Antibody Fv designs against a VOC family protein

The target is a VOC family protein from Streptomyces: MLGDSRGSSGDSVDDIDRAVGELAARGVVFERYEAFDQDAKGIAREAPGPAIAWFKDPAGNIVSVLQPNGT

The starting Fv, numbered sequentially along each chain: VH: EVKLVESGGGLVKPGGSLKLSCAASGFDIDLYPISWVRQTPEKRLEWVATITAFNGAVYSLDSVKGRFTFFRDNARNTLYLQMSSLRSEDTAMYFCSRSSGSSNSLYWGQGTLVTVSS VL: DVLMTQTPLSLPVGLGDQASISCRSSQSLVDSNGNNRLEWYLQKPGQSPKLLIYKASNRASGVPDRFSGSGSGTDFTLKISRVEAEDLGVYYCFQTITNTWTFGGGTKLEIK

Co-folded model of the target and the binder:
């Protein structure tokens, strides 16, 4: 029934460039996907949706960091 | 080879319901954003919705919110569009397409015709 | 919503002529990386739309170099340097800068 449980959970941040940079400095490796136009840090800024980047948690789940649109 | 095939179109009366399918082959449907685009009889193109990769968040026209629901079946590699409370202005050829980042071509299906008429 | 205005609505041309199609948006299409989120599509009779140009000026794979896109911000142009019979159809501009994507009204390119 829940065959698409690969969905990411996301943490909202004020400044995704800073947040991604800080996580990378702590050893987090950001994922790259063919489907997205990601910058060198792994951030996708494509509409629709927020600026976003993805990484894996220790259990291998895909987790996201995102900067909400609209301010 | 990347391929998208829409189906489920037909003739319905106003207020009716219809379920469209967008079957994907050559790629995993949950790894790419998928969009529904419709073309009116006047040949105008109108974006309807995008269902994002991974978590499947939906962004859609306000005019279809509450009437159209979108869901993805990864086992069948198919995206569904459940339409309800159909109106004459929903009459169109409905396409699904794979929206791409800079490294991919945008792929479209052939479309499925929905006609809402008394 | 971002209004996309195409001109002309109909463009009759002779084979071998240059064609020029304009698209104007009601707001800037420039994203935070400096890219214009503007695409051009061609729909030939009986077919689905096909991508010609992305980010205002980049040709999609397989698109002949007689197609060129230009412009920035709110004003964009698609040019075809020598129209061929297979170029006939309806051209659409399309913005992806906001969470609600919109097409221009279309320009029908036809042989006079």

All structures and binding outcomes here are computed rather than measured.

1. Would you expect heavy-chain S102K with light-chain T96W to destabilise the starting complex? Yes, it is predicted to be less stable, so the start remains the running best. Heavy-chain position 102, in CDR-H3, makes no steady contact as serine or lysine. In CDR-L3, light-chain Thr96 grazes target Ala47, whereas tryptophan rests against target Glu46. That added contact does not explain the decline.

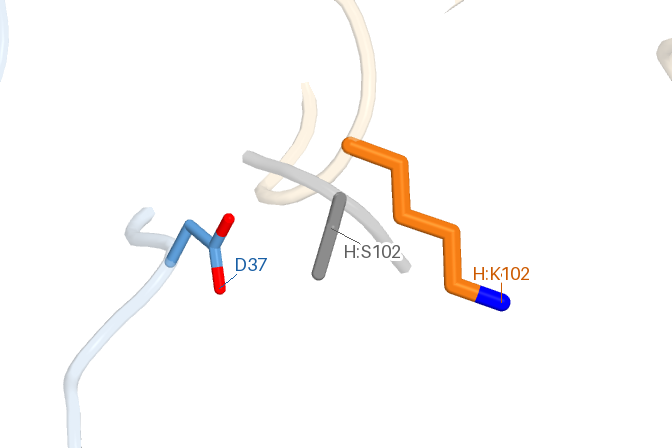
Heavy-chain S102K near target Asp37, with the old side chain gray, the new one orange and the target blue. The close-ups each come from a single predicted structure, whose polar contacts are dashed; only those that persist from model to model count as bonds in the text.

2. Does the heavy-chain Y32H variant bind less or more avidly than the running best? Far less avidly, by prediction, and it is dropped. Heavy-chain Tyr32, in CDR-H1, hydrogen-bonds to target Glu34 and lies against target Ala35. With histidine, the complex cannot be placed reliably. The shorter, more polar ring may be unable to serve both contacts.

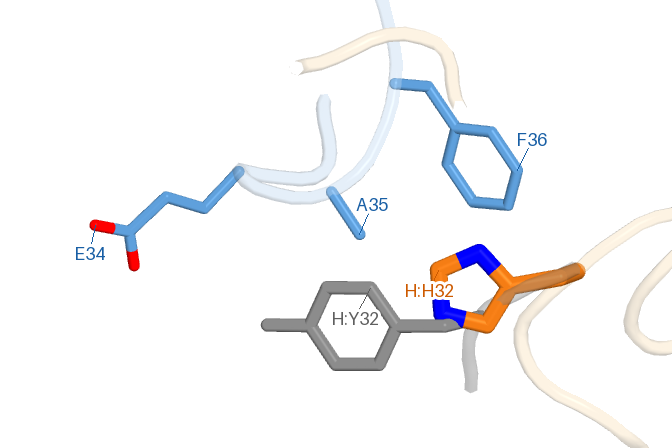
Heavy-chain Y32H with target Glu34, Ala35 and Phe36.

3. Is light-chain I97L likely to strengthen binding? Yes, predicted binding improves, and this design becomes the running best. Isoleucine and leucine at this CDR-L3 position both only brush target Ala47. The edit moves a branch within a hydrophobic side chain, and the contacts do not show why that helps.

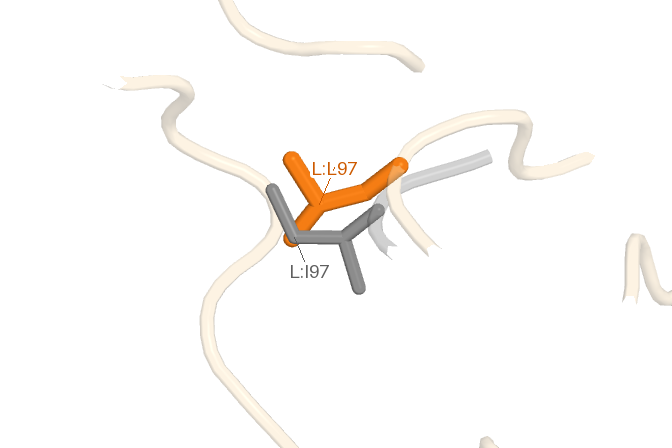
Light-chain I97L, with no target residue close enough to draw.

4. Which direction does affinity move with heavy-chain L31D, G101T and S102T plus light-chain S32T? Sharply downward in the prediction, so none is kept. Heavy-chain Gly101 shares a backbone hydrogen bond with target Ala35, while the other three residues touch the target only lightly. The variant has no dependable pose. Adjacent branched threonines might restrict the CDR-H3 backbone, but no edit is isolated.

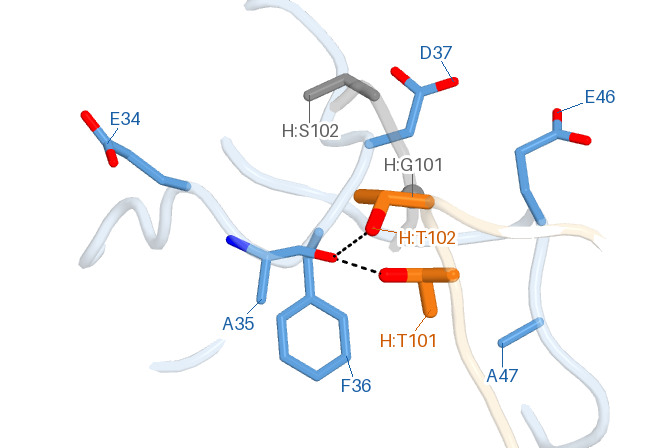
Heavy-chain G101T and S102T with target Glu34 to Asp37, Glu46 and Ala47.

5. Does the variant with heavy-chain F54M and light-chain W101D show enhanced affinity over the running best? No, modelled affinity is greatly diminished, and both edits are discarded. Heavy-chain Phe54, in CDR-H2, nestles against target Tyr33 and Trp54, and light-chain Trp101, in CDR-L3, covers target Ala47 and Pro48. The new arrangement is uncertain. Exchanging these rings for a flexible methionine and a small, charged aspartate probably sacrifices nonpolar packing.

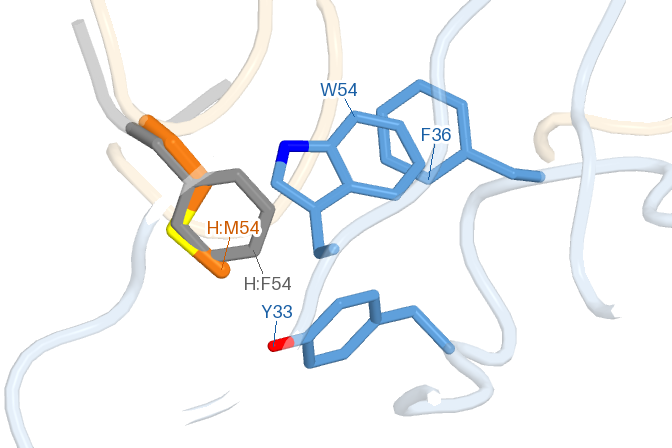
Heavy-chain F54M laid onto the earlier pose, with target Tyr33, Phe36 and Trp54.

6. Would you expect heavy-chain T50I with light-chain T98V to destabilise the complex? Yes, computed stability falls steeply, and the running best stands. Heavy-chain Thr50, in CDR-H2, sits against target Pro48, and light-chain Thr98 skims target Ala47. Both edits replace a hydroxyl with hydrocarbon, and no trustworthy pose emerges. Isoleucine may crowd the proline, although either edit could be responsible.

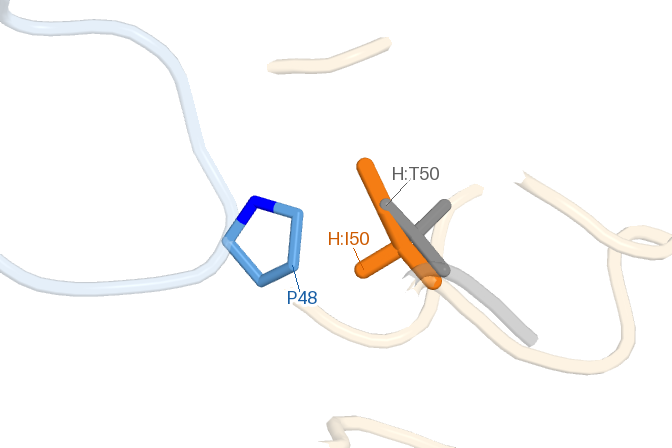
Heavy-chain T50I with target Pro48.

7. Does the heavy-chain Y32T variant bind less or more avidly than the running best? Less avidly, the prediction says, so tyrosine stays. Threonine still meets target Ala35 but loses the hydrogen bond to target Glu34. The backbone bond between heavy-chain Gly101 and target Ala35 also disappears. This suggests that tyrosine both reaches the glutamate and helps seat the target loop against CDR-H3.

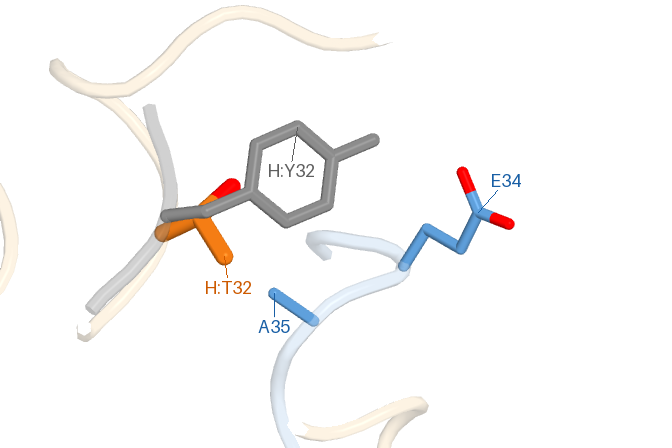
Heavy-chain Y32T with target Glu34 and Ala35.

8. Are heavy-chain Y59W and S102H plus light-chain R37Y and W101V likely to strengthen binding? No, they are predicted to weaken it greatly and are set aside. Beforehand, heavy-chain Tyr59 and light-chain Trp101 both press on target Pro48, light-chain Arg37 forms a salt bridge with target Asp37, and heavy-chain Ser102 makes only glancing contacts. The variant's placement is unresolved. Enlarging one ring beside the proline and removing the other plausibly spoils the fit.

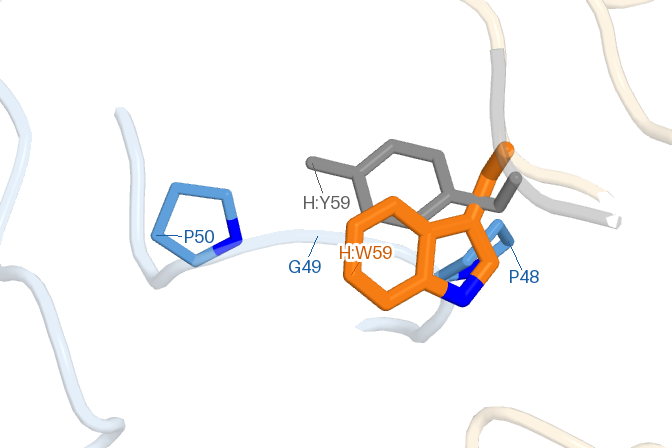
Heavy-chain Y59W laid onto the earlier pose, with target Pro48, Gly49 and Pro50.

9. Which direction does affinity move with heavy-chain G101N and light-chain N99D? Predicted affinity stays about where it is, and neither edit is adopted. Heavy-chain Asn101 bonds backbone to backbone with target Glu34 instead of Ala35, and leans on target Phe36. Light-chain Asp99, shaped much like asparagine, preserves the packing against target Pro48 and the hydrogen bond to the backbone of target Gly49. Exchanging or preserving contacts apparently leaves the balance unchanged.

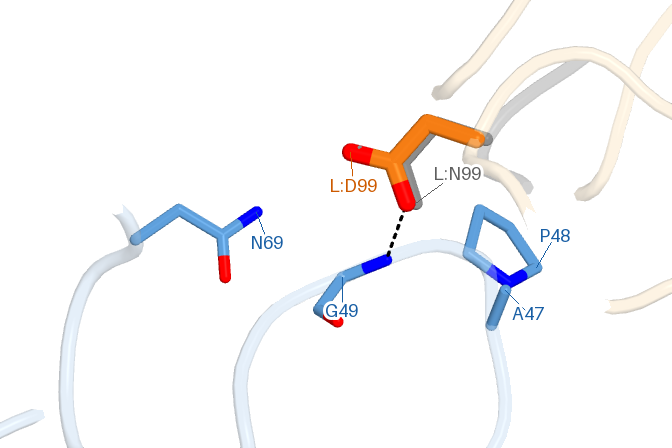
Light-chain N99D with target Ala47, Pro48, Gly49 and Asn69.

10. Does the variant with heavy-chain N55D, S100K, S102G and S103I show enhanced affinity? Yes, computed affinity is enhanced, making this the running best. Where heavy-chain Ser100 only grazes target Ala35, lysine lies along target Glu34 and forms a salt bridge with it. Heavy-chain Gly102 replaces serine's faint contacts with a backbone hydrogen bond to target Glu46, and heavy-chain Gly101 gains one to the backbone of target Glu34. Heavy-chain positions 55 and 103 have no lasting contact before or after. A positive charge and a more pliable loop seem to suit this acidic surface, though the credit cannot be divided.

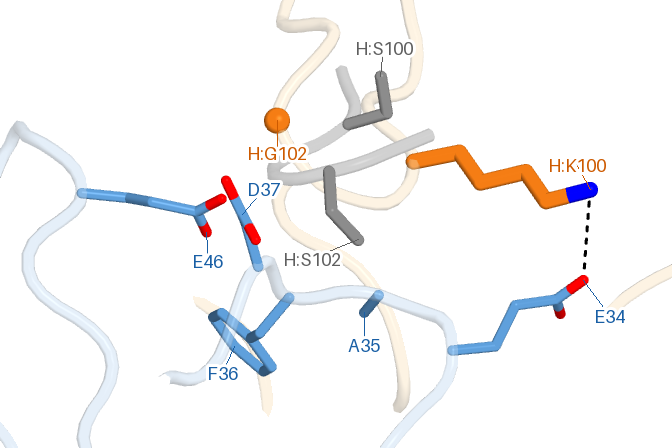
Heavy-chain S102G and S100K with target Glu34 to Asp37 and Glu46.

11. Would you expect heavy-chain T52Q with light-chain R37K to destabilise the complex? No, it is predicted to be stabilised, and both edits join the running best. Heavy-chain Thr52, in CDR-H2, has no steady contact, but the longer glutamine reaches target Phe36. In CDR-L1, light-chain Lys37 gives up arginine's salt bridge to target Asp37. The new packing may outweigh that loss, but neither edit is tried alone.

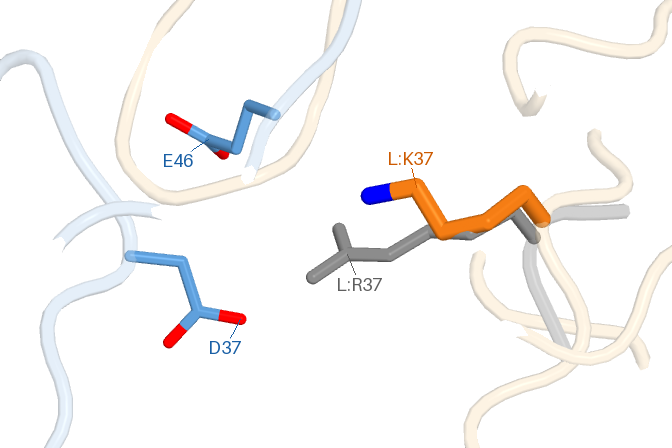
Light-chain R37K with target Asp37 and Glu46.

12. Does the heavy-chain N104G variant bind less or more avidly than the running best? About equally avidly, as modelled, so asparagine stays. Neither residue at this CDR-H3 position holds a contact with the target, which may be why removing the side chain matters little.

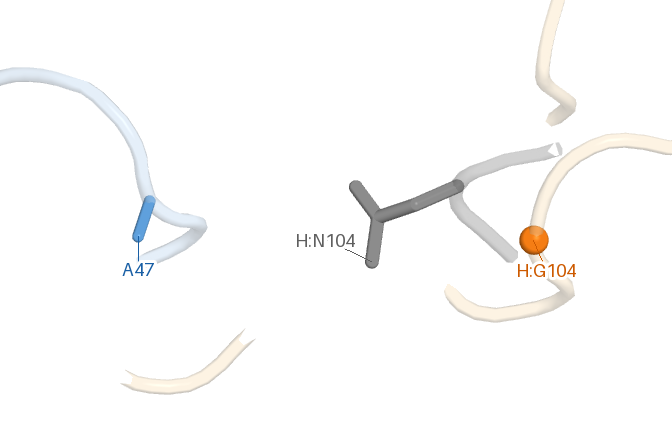
Heavy-chain N104G with target Ala47.

13. Are heavy-chain Y32F and G101E plus light-chain T98K and N99I likely to strengthen binding? No, expected binding is far weaker, and none is retained. Heavy-chain Phe32 and light-chain Ile99 keep their packing but, lacking polar groups, lose the hydrogen bonds to target Glu34 and Gly49 respectively. Heavy-chain Glu101 loses glycine's backbone bonds and lies against the like-charged target Asp37. Heavy-chain Gly102 releases target Glu46, and light-chain position 98 no longer brushes target Ala47. Packing alone appears insufficient.

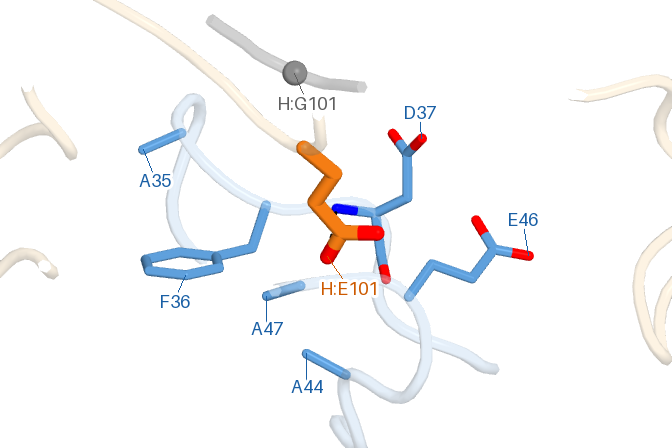
Heavy-chain G101E, the old binder laid onto the new pose, with target residues including Phe36, Asp37 and Glu46.

14. Which direction does affinity move with heavy-chain G101L and G102N? Downward, by prediction, so both glycines stay. Heavy-chain Leu101 loses the backbone bonds to target Glu34 and Ala35 and merely skims target Glu46. Heavy-chain Asn102 trades the bond to target Glu46 for packing against target Glu34 and a bond to its backbone. Light-chain Trp101 gains a bond to the backbone of target Ala47, but these replacements seem not to compensate for the glycines' close approach.

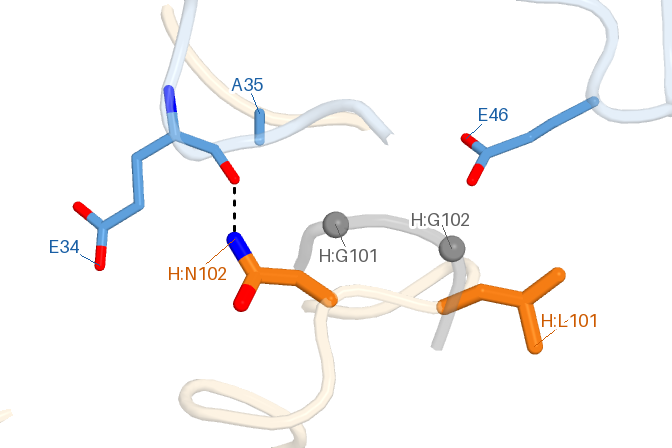
Heavy-chain G101L and G102N, the old binder laid onto the new pose, with target Glu34, Ala35 and Glu46.

15. Does the variant with heavy-chain P33T and S99F show enhanced affinity? No, predicted affinity is much diminished, and the running best holds. Heavy-chain Pro33, in CDR-H1, rests on target Phe36, which threonine hardly reaches. Heavy-chain Phe99 loses serine's slight touch on target Ala35. Elsewhere in the heavy chain, Gln52 leaves target Phe36, Phe54 swaps target Ile62 for target Phe36, and Lys100 loses its salt bridge. The edits may therefore disturb neighbouring loop positions too.

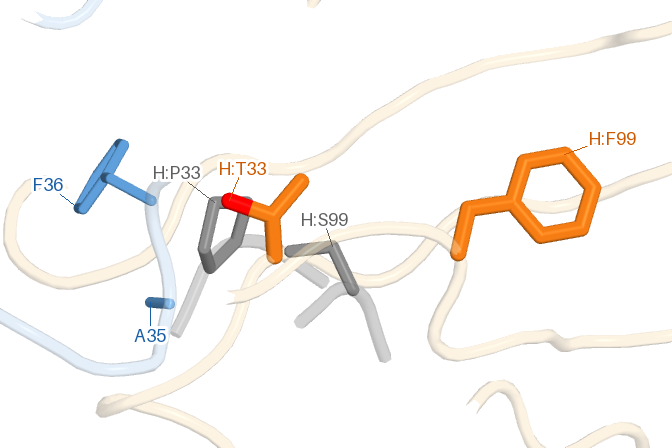
Heavy-chain P33T and S99F with target Ala35 and Phe36.

16. Would you expect heavy-chain D28E, Y32E and P33F plus light-chain S32D to destabilise the complex? Yes, severely in the prediction, and they are rejected. Heavy-chain Glu32 loses tyrosine's hold on target Glu34 and may repel it. Heavy-chain Phe33 still meets target Phe36, but heavy-chain Gln52 no longer does, and heavy-chain Gly102 loses its bond to target Glu46. Heavy-chain Glu28 and light-chain Asp32 make no steady contact.

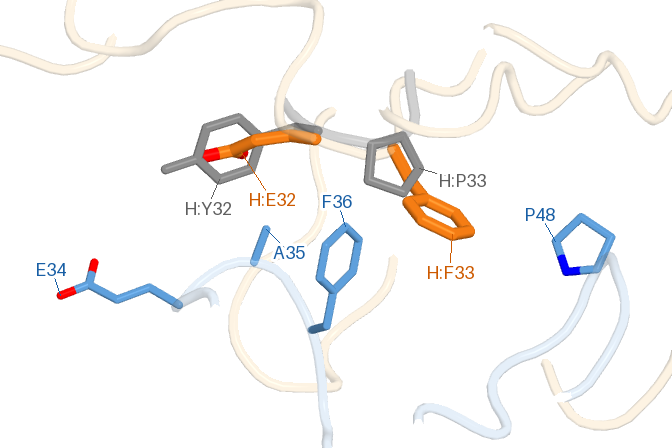
Heavy-chain Y32E and P33F with target Glu34, Ala35, Phe36 and Pro48.

The overall best is design 11, predicted to bind far better than the start, with a confidently modelled interface. It carries heavy-chain T52Q, N55D, S100K, S102G and S103I, and light-chain R37K and I97L: VH: EVKLVESGGGLVKPGGSLKLSCAASGFDIDLYPISWVRQTPEKRLEWVATIQAFDGAVYSLDSVKGRFTFFRDNARNTLYLQMSSLRSEDTAMYFCSRSKGGINSLYWGQGTLVTVSS VL: DVLMTQTPLSLPVGLGDQASISCRSSQSLVDSNGNNKLEWYLQKPGQSPKLLIYKASNRASGVPDRFSGSGSGTDFTLKISRVEAEDLGVYYCFQTLTNTWTFGGGTKLEIK

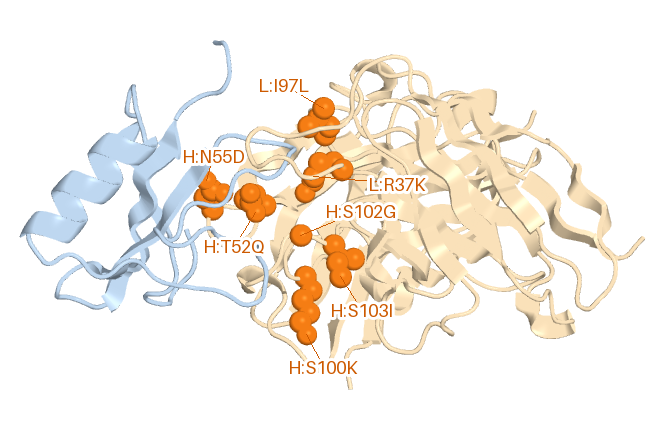
The final complex, with the target pale blue, the binder pale orange and side chains that differ from the start as orange spheres.

The predictions favor polar partners for the target's acidic loops. Target Glu34 is met by heavy-chain Tyr32, with its ring and hydroxyl, and by the positive heavy-chain Lys100, while target Asp37 pairs with light-chain Lys55. Glycines at heavy-chain 101 and 102 supply backbone bonds to target Glu34, Ala35 and Glu46, although asparagine at 101 is tolerated in an earlier design.

They also favor snug packing. Heavy-chain Pro33, Gln52 and Ala53 surround target Phe36, and the aromatic heavy-chain Phe54 meets target Tyr33, Trp54 and Ile62. Target Pro48 sits against the small heavy-chain Thr50, the rings of heavy-chain Tyr59 and light-chain Trp101, and a hydrogen-bonding residue at light-chain 99.

The predictions argue against replacing heavy-chain Tyr32. Less certainly, because those edits come in groups, they discourage removing the other interface rings, putting bulky residues at heavy-chain 99, 101 or 102, or facing target Glu34 and Asp37 with more negative charge.